# Side-chain replacements in a minibinder against a Nocardia toxin

The target was a death-on-curing family toxin from a type II toxin-antitoxin system of Nocardia.

Target sequence: MTEYLTVGDLLKVNAAVLGAEWPAIRDAGLVAAAAARPAATVFGEDAYPDLAGKVAAMMHSLVRSHPFLDGNKRTGWVAARLLARLNDHTIALTENEAFDLVVELAAVDTEVPALAKRLKVEPIT

Starting binder sequence: ELFAGISSSELVEMAKDIENEPDKETLKEKIKKFIEKYPKDNKKAIKEFLIEFHENKNLLEIL

A model of the two together, with the target as the first chain:
Amino acid sequence: MTEYLTVGDLLKVNAAVLGAEWPAIRDAGLVAAAAARPAATVFGEDAYPDLAGKVAAMMHSLVRSHPFLDGNKRTGWVAARLLARLNDHTIALTENEAFDLVVELAAVDTEVPALAKRLKVEPIT
Amino acid sequence: ELFAGISSSELVEMAKDIENEPDKETLKEKIKKFIEKYPKDNKKAIKEFLIEFHENKNLLEIL
């Protein structure tokens, strides 16, 4: 059964990456949308049936919709890794690959399926 | 909720305590001791977060 992050979890991740006592919320509705995206359904079917798609969808929302005043890239990355790891997967990217991927996502919209492939979400063995 | 029972302030404080810890055994000990007081269902999430935060320190500084 897939473990998901909640709004409260994302707020705590944002505060932590900022090193701040409080999250820097810009739009609470967008935080909620990002948290809900991995479990989204279309006509009763998972919009993102596999974990790579679920992780990519949440990261895409966090980085692209700008739910926070600050730390959207950092929050997006840590949340993506956390969602993968809580479901016994890792993101098998080098530090340079991760940097390039996150910065590119922030600058140029990348569709979720393409993002999912680039993330290299793999089981922990 | 994965982080139920831990405040943003507590999580931030612990994340800062471990962020520059160079010794893997000391890191494991700090995390183990920190999560001891939380419910079983929350221990995994808090542990995984602290590990990810520490492992990604350099990337987080440049993003």

All structures and effects on binding reported here were computed, and none was measured experimentally.

## 1. Ser8 to Thr

The first design changed Ser8 to Thr in binder helix 1, where serine only grazed target Lys12, Ala15 and Glu21. The replacement was predicted to stabilize the complex relative to the start, and this design became the current lead. Threonine brushed the same residues just as lightly, so the contacts did not explain the gain.

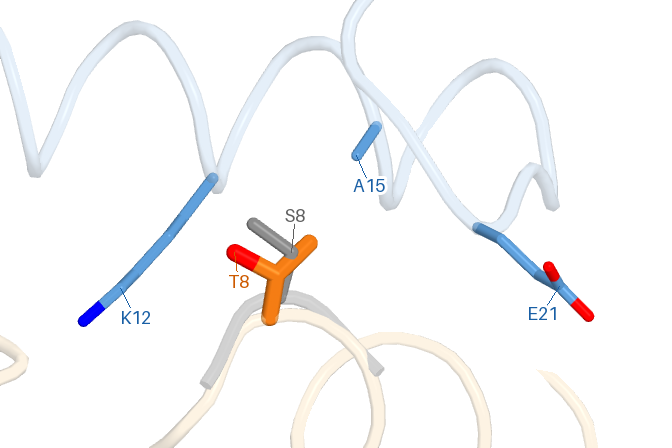
Ser8 to Thr, with the old side chain in gray, the new one in orange, and target Lys12, Ala15 and Glu21 in blue. Each close-up shows one of several predicted models, with close polar atoms joined by dashes; the text goes by what most predictions agree on, which may be fewer bonds.

## 2. Leu60 to Tyr

Leu60, which rested against target Arg74 from binder helix 3, was changed to Tyr. The prediction was a less stable complex than with the current lead, and leucine was retained. Tyrosine kept the contact and also reached target Val78. The added packing brought no net benefit, possibly because the larger, polar-tipped ring suited this site less well than an aliphatic side chain.

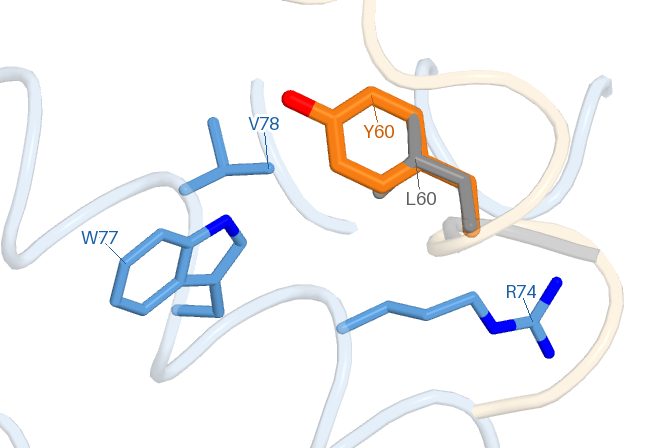
Leu60 to Tyr beside target Arg74, Trp77 and Val78.

## 3. Lys16 to Val

In binder helix 1, Lys16 lay against target Gly19 and hydrogen-bonded to its backbone. Replacing it with Val was predicted to destabilize the complex greatly, so the current lead stood. No reliable binding pose emerged. Valine's short side chain has no hydrogen-bond donor, which made loss of the backbone interaction a plausible cause.

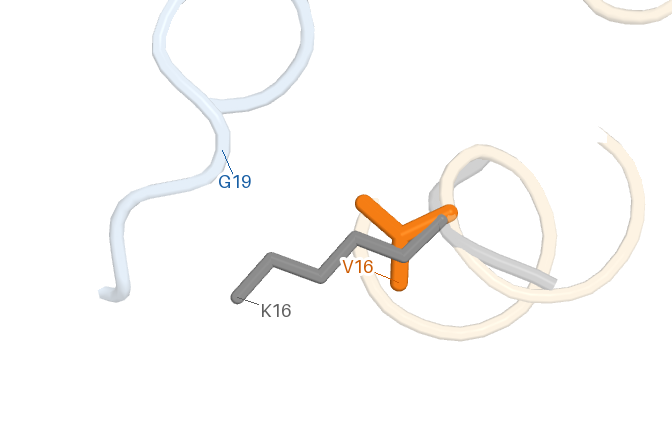
Lys16 to Val near target Gly19, with the variant superimposed on the earlier pose.

## 4. Leu59 to Val

This design changed Leu59 to Val in binder helix 3. Leucine contacted target Trp77, Glu95 and Phe99 and made a backbone hydrogen bond to that glutamate. The replacement was predicted to destabilize the complex and was dropped. Valine packed only against target Glu95, suggesting that it was too short to reach the two aromatic rings.

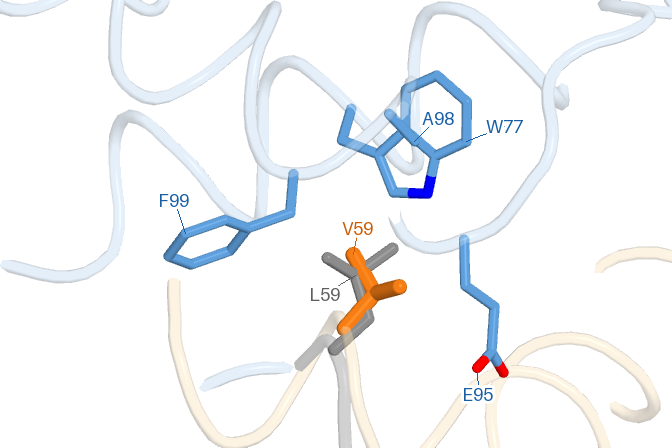
Leu59 to Val among target Trp77, Glu95, Ala98 and Phe99.

## 5. Phe3 to Gly and Lys44 to Arg

Two binder replacements were combined, Phe3 to Gly in the N-terminal loop and Lys44 to Arg in helix 3. Phe3 touched target Asp9, Lys12, Val13 and Leu82, with backbone hydrogen bonds to the first two, while Lys44 lay against target Arg85.

A large destabilization was predicted, and neither replacement was kept. The variant could not be placed reliably on the target. Removing the aromatic ring and loosening the loop seemed the likelier cause, although the conservative arginine replacement was not tested alone.

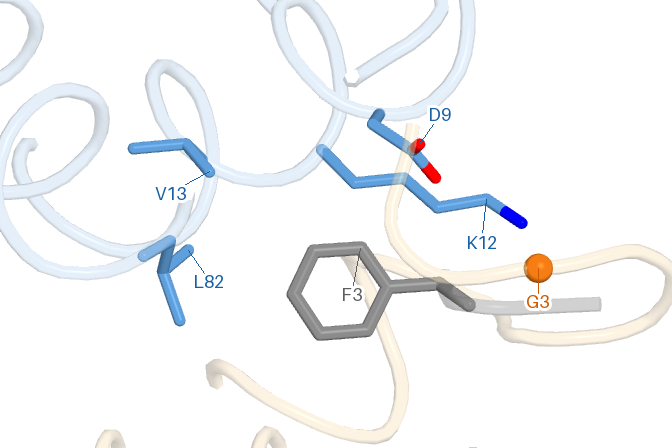
Phe3 to Gly, superimposed on the earlier pose, with target Asp9, Lys12, Val13 and Leu82.

## 6. Val12 to Leu

Val12 in binder helix 1, which sat against target Ala15, Ala16, Gly19 and Ala20, was changed to Leu. Predicted stability of the complex fell sharply, leaving the current lead in place. Leucine lost the packing against target Ala15, and binder Lys16 lost both its packing and its hydrogen bond with target Gly19. These small target residues probably allowed a close approach that the longer side chain obstructed.

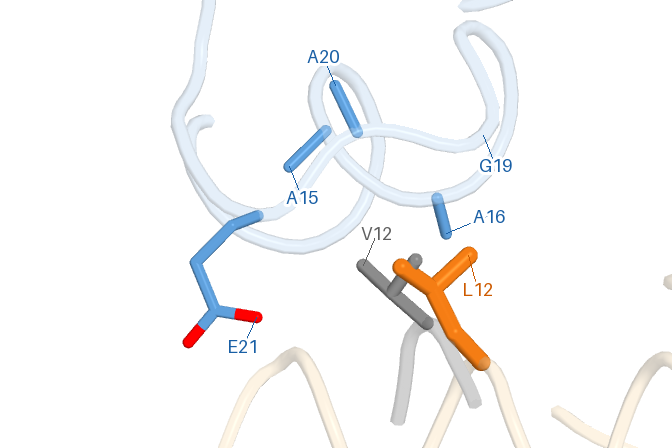
Val12 to Leu facing target Ala15, Ala16, Gly19, Ala20 and Glu21.

## 7. Glu52 to Ile

Glu52 in binder helix 3 hydrogen-bonded to target Trp77 and lay against target Arg81, forming a salt bridge. Its replacement with Ile was predicted to stabilize the complex and was carried forward.

Isoleucine packed against target Arg81 and Leu82. Among other shifts, binder Asn56 took up a hydrogen bond to target Trp77, and binder Lys44 gained a salt bridge with target Asp88. Nonpolar contact with the leucine and the arginine's hydrocarbon stem, together with these new interactions, apparently outweighed the lost charge pairing.

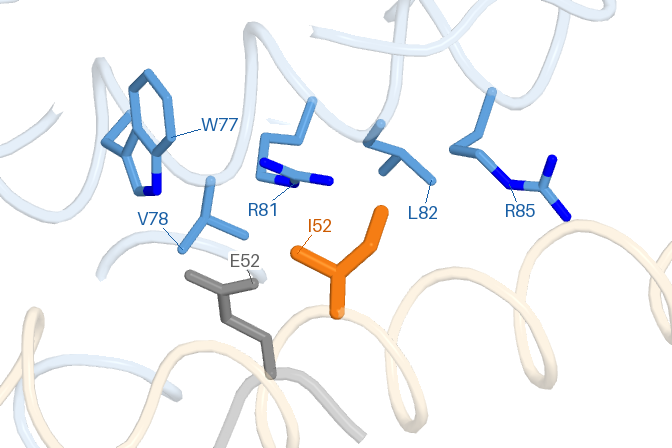
Glu52 to Ile with target Trp77, Val78, Arg81, Leu82 and Arg85.

## 8. Leu63 to Asn

The binder's C-terminal Leu63, nestled among target Lys73, Arg74, Phe99 and Val102, was changed to Asn. This design was predicted to destabilize the complex and was set aside. Asparagine formed backbone hydrogen bonds with target Lys73 but retained none of leucine's packing. The polar contacts probably could not compensate for leaving a hydrophobic patch uncovered.

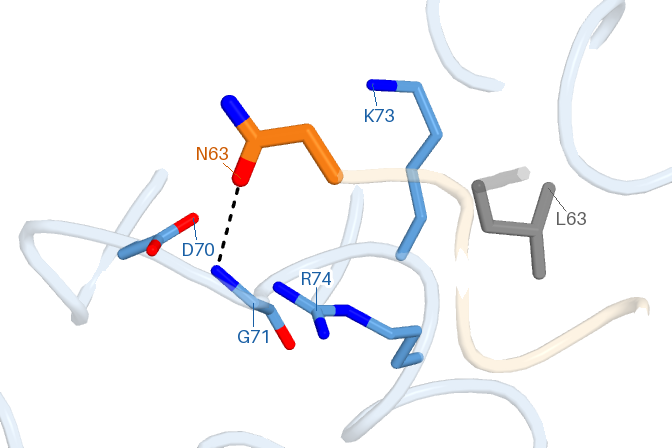
Leu63 to Asn near target Asp70, Gly71, Lys73 and Arg74, with the old binder superimposed on the new pose.

## 9. Asn56 to Arg

Asn56 in binder helix 3, a hydrogen-bond partner of target Trp77, was replaced with Arg. The complex was predicted to be far less stable, and asparagine stayed. Arginine bonded instead to the backbone of target Leu93 and came close to target Arg81. Repulsion between the positive charges and loss of the tryptophan bond may both have contributed.

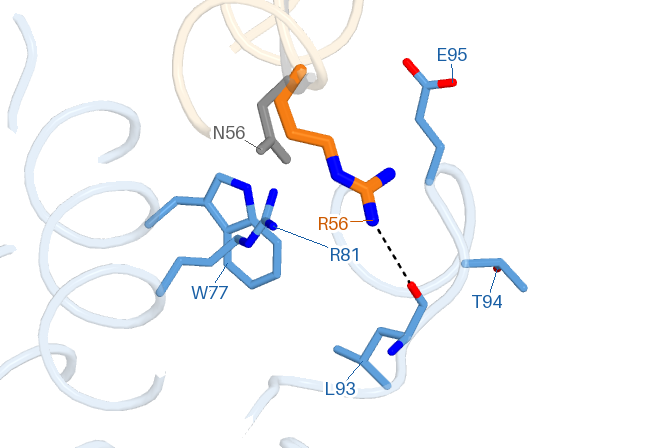
Asn56 to Arg with target Trp77, Arg81, Leu93, Thr94 and Glu95.

## 10. Leu2 to Val and Val12 to Thr

This design paired Leu2 to Val in the binder's N-terminal loop with Val12 to Thr in helix 1. Leu2 contacted target Leu5, Asp9 and Leu86, with a backbone hydrogen bond to the aspartate. Val12 touched target Ala15, Ala16, Gly19 and Ala20.

Together the replacements were predicted to stabilize the complex, and both entered the current lead. Val2 gave up only target Leu5, while Thr12 gave up target Ala15 and added a hydrogen bond to the backbone of target Ala20. A hydroxyl on a valine-sized side chain plausibly suited this close-fitting site, but neither replacement could be credited separately.

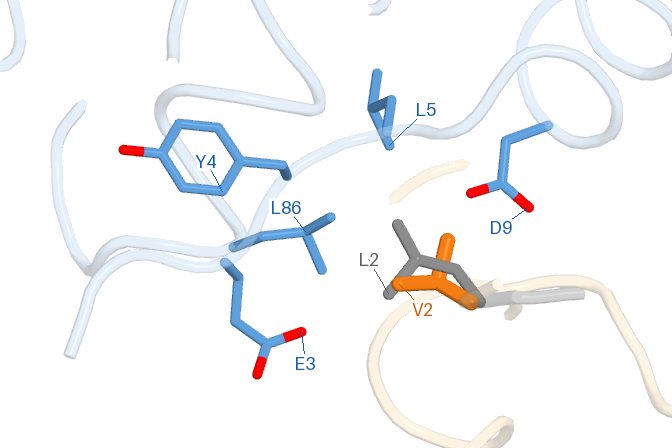
Leu2 to Val beside target Glu3, Tyr4, Leu5, Asp9 and Leu86.

## 11. Ile62 to Arg

At the end of binder helix 3, Ile62 leaned on target Phe99. Changing it to Arg left the predicted stability essentially unchanged, and the current lead was kept. Arginine preserved that packing and added a salt bridge with target Glu95 and a hydrogen bond to target Asn96. The cost of desolvating and ordering a flexible, charged side chain may have offset these additions.

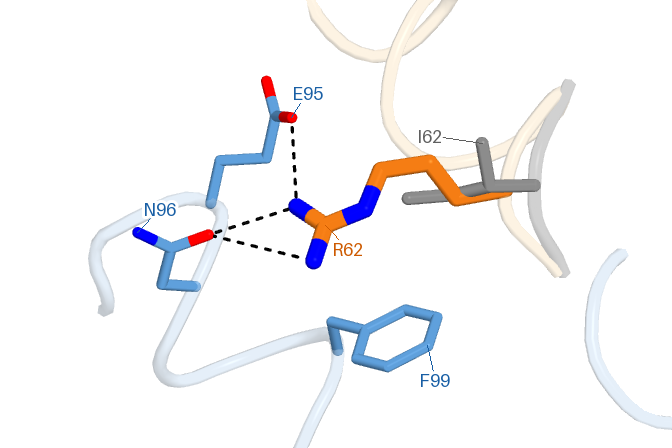
Ile62 to Arg with target Glu95, Asn96 and Phe99.

## 12. Glu1 to Gln and Ile52 to Tyr

The binder's N-terminal Glu1 was changed to Gln, and Ile52 to Tyr. Glu1 touched target Thr6, Gly8 and the like-charged Asp9, and formed a salt bridge with target Lys12. Ile52 contacted target Val78, Arg81, Leu82 and Arg85.

The pair was predicted to destabilize the complex and was not adopted. Gln1 gained a main-chain hydrogen bond with target Tyr4 but lost the salt bridge. Tyr52 lay against target Trp77 and Arg81, hydrogen-bonding to the former, and left target Val78, Leu82 and Arg85. Either the lost charge pair or the lost nonpolar packing could have been responsible.

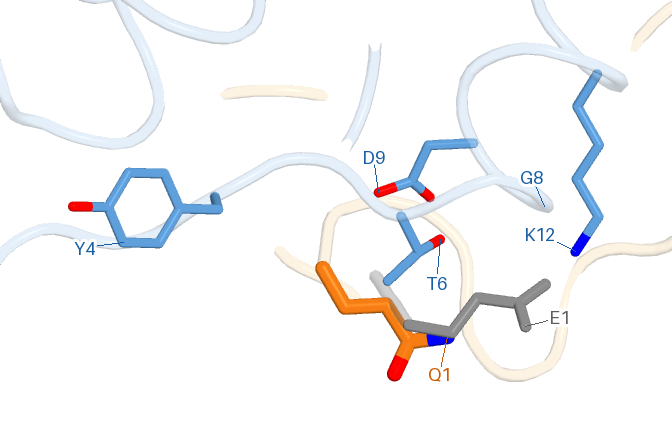
Glu1 to Gln near target Tyr4, Thr6, Gly8, Asp9 and Lys12.

## 13. Glu48 to Leu and Leu60 to Ile

Both replacements, Glu48 to Leu and Leu60 to Ile, fell in binder helix 3. Glu48 packed and formed a salt bridge with target Arg85, and Leu60 touched target Arg74 and Val78. The design was predicted neither to stabilize nor to destabilize the complex appreciably, and was not carried forward. Leu48 contacted target Arg85 and Leu86, while Ile60 met target Val17 and Val78. New hydrophobic contacts may have balanced the lost salt bridge, or the two replacements may have had opposing effects.

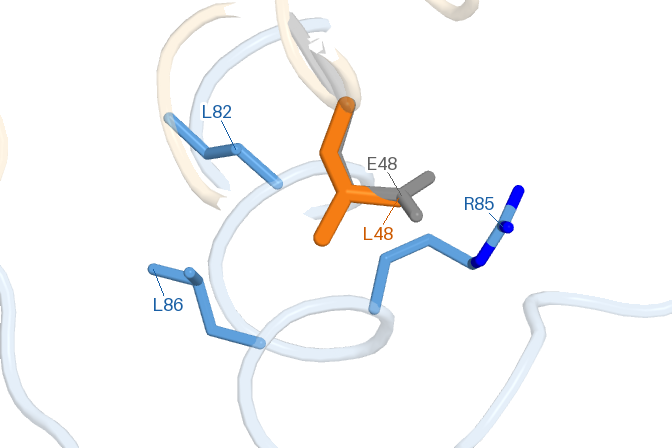
Glu48 to Leu beside target Leu82, Arg85 and Leu86.

## 14. Phe53 to Tyr and Glu55 to Gln

Also in binder helix 3, Phe53 was changed to Tyr and Glu55 to Gln. The phenylalanine rested on target Val17, and the glutamate formed a salt bridge with target Arg81. Predicted stability was about the same, so the current lead remained. Tyr53 only skimmed target Ala16 and Val17, and Gln55 had no persistent target contact, suggesting that neither original interaction was decisive.

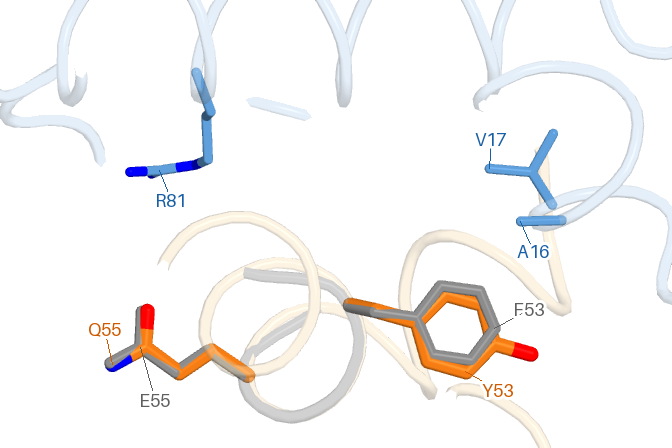
Phe53 to Tyr and Glu55 to Gln with target Ala16, Val17 and Arg81.

## 15. Ile6 to Met and Leu63 to Ser

Ile6 to Met in the binder's N-terminal loop was combined with Leu63 to Ser at its C terminus. Ile6 made a backbone hydrogen bond to target Lys12, and Leu63 contacted target Lys73, Arg74, Phe99 and Val102.

The combination was predicted to destabilize the complex severely and was discarded. The binder shifted on the target, and both new residues made only glancing contact. Loss of the terminal hydrophobic packing was consistent with design 8, but the methionine could also have contributed.

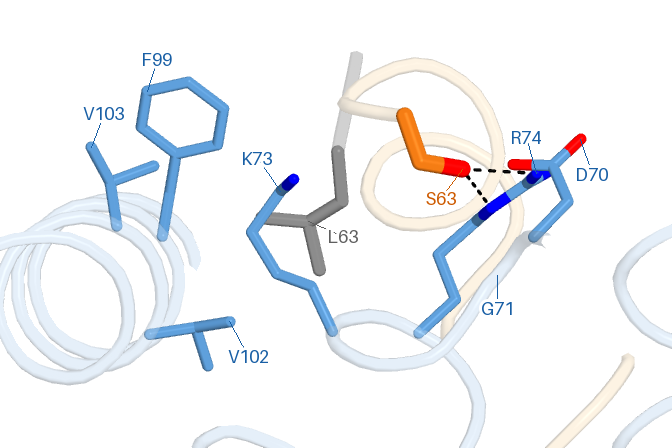
Leu63 to Ser with nearby target residues, including Lys73, Arg74, Phe99 and Val102.

## 16. Lys44 to Leu and Ile52 to Leu

Binder Lys44 and Ile52 were each changed to Leu. Lys44 lay against target Leu86, hydrogen-bonded to its backbone and formed a salt bridge with target Asp88. Ile52 touched target Val78, Arg81, Leu82 and Arg85.

A less stable complex was predicted, and the current lead was retained. Leu44 kept the packing but neither polar interaction, and Leu52 no longer reached target Arg85. The missing lysine interactions offered a likely explanation, although the altered shape at position 52 could not be excluded.

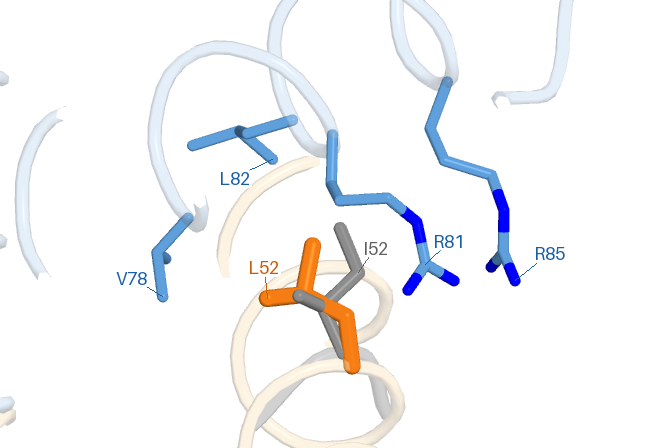
Ile52 to Leu among target Val78, Arg81, Leu82 and Arg85.

## 17. Ile6 to Lys

Binder Ile6, whose only target interaction was a backbone hydrogen bond to Lys12, was replaced with Lys. The replacement was predicted to destabilize the complex strongly and was rejected. Lys6 made no lasting target contact. Binder Thr12 also lost its packing against target Ala16 and Ala20, and binder Lys16 lost its hydrogen bond to target Gly19. Isoleucine may therefore have helped to position the loop and helix 1, a role also compatible with design 15.

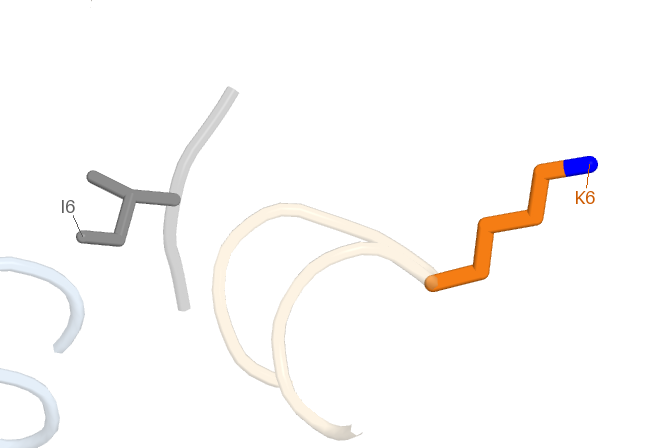
Ile6 to Lys, with the old binder superimposed on the new pose and no target residue near enough to be drawn.

## The final design and what the predictions favored

Design 10 was the best overall, carrying Leu2 to Val, Ser8 to Thr, Val12 to Thr and Glu52 to Ile. It was predicted to form a far more stable complex than the starting binder, and its interface was modelled with confidence.

Final binder sequence: EVFAGISTSELTEMAKDIENEPDKETLKEKIKKFIEKYPKDNKKAIKEFLIIFHENKNLLEIL

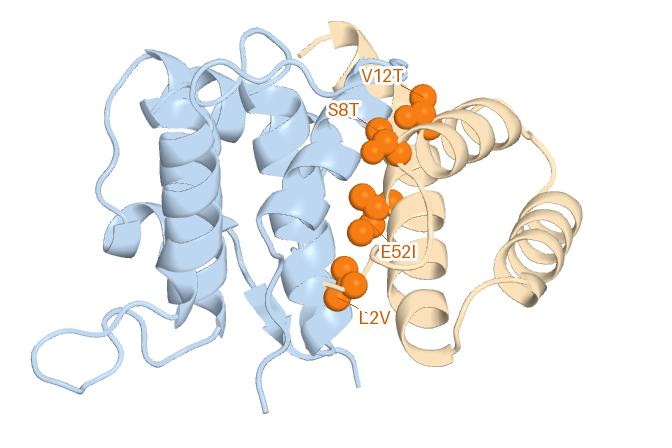
The final complex, with the target in pale blue, the binder in pale orange and the side chains that differ from the start as orange spheres.

In the binder's N-terminal loop, which hydrogen-bonded to target Asp9 and Lys12, the predictions favored keeping Ile6 and probably the aromatic Phe3. In helix 1 they favored Thr8, a small, branched residue at position 12, and Lys16 reaching the backbone of target Gly19.

Along binder helix 3, they favored isoleucine at position 52 against target Arg81 and Leu82, a compact hydrogen-bonding residue at 56 for target Trp77, and an aliphatic residue at 60. Leucines at binder positions 59 and 63 covered the hydrophobic surface around target Phe99, and Lys44 probably helped by pairing with target Asp88. Binder Phe49 packed against target Val13, Ala16 and Val78 but was never varied.

The predictions argued against extra bulk at binder positions 12 and 60, shorter side chains at 16 and 59, lysine at 6, arginine at 56 and a small polar residue at 63. Additional contacts alone did not ensure a predicted gain, and side chains matched in size and chemistry to the local target surface appeared to matter more.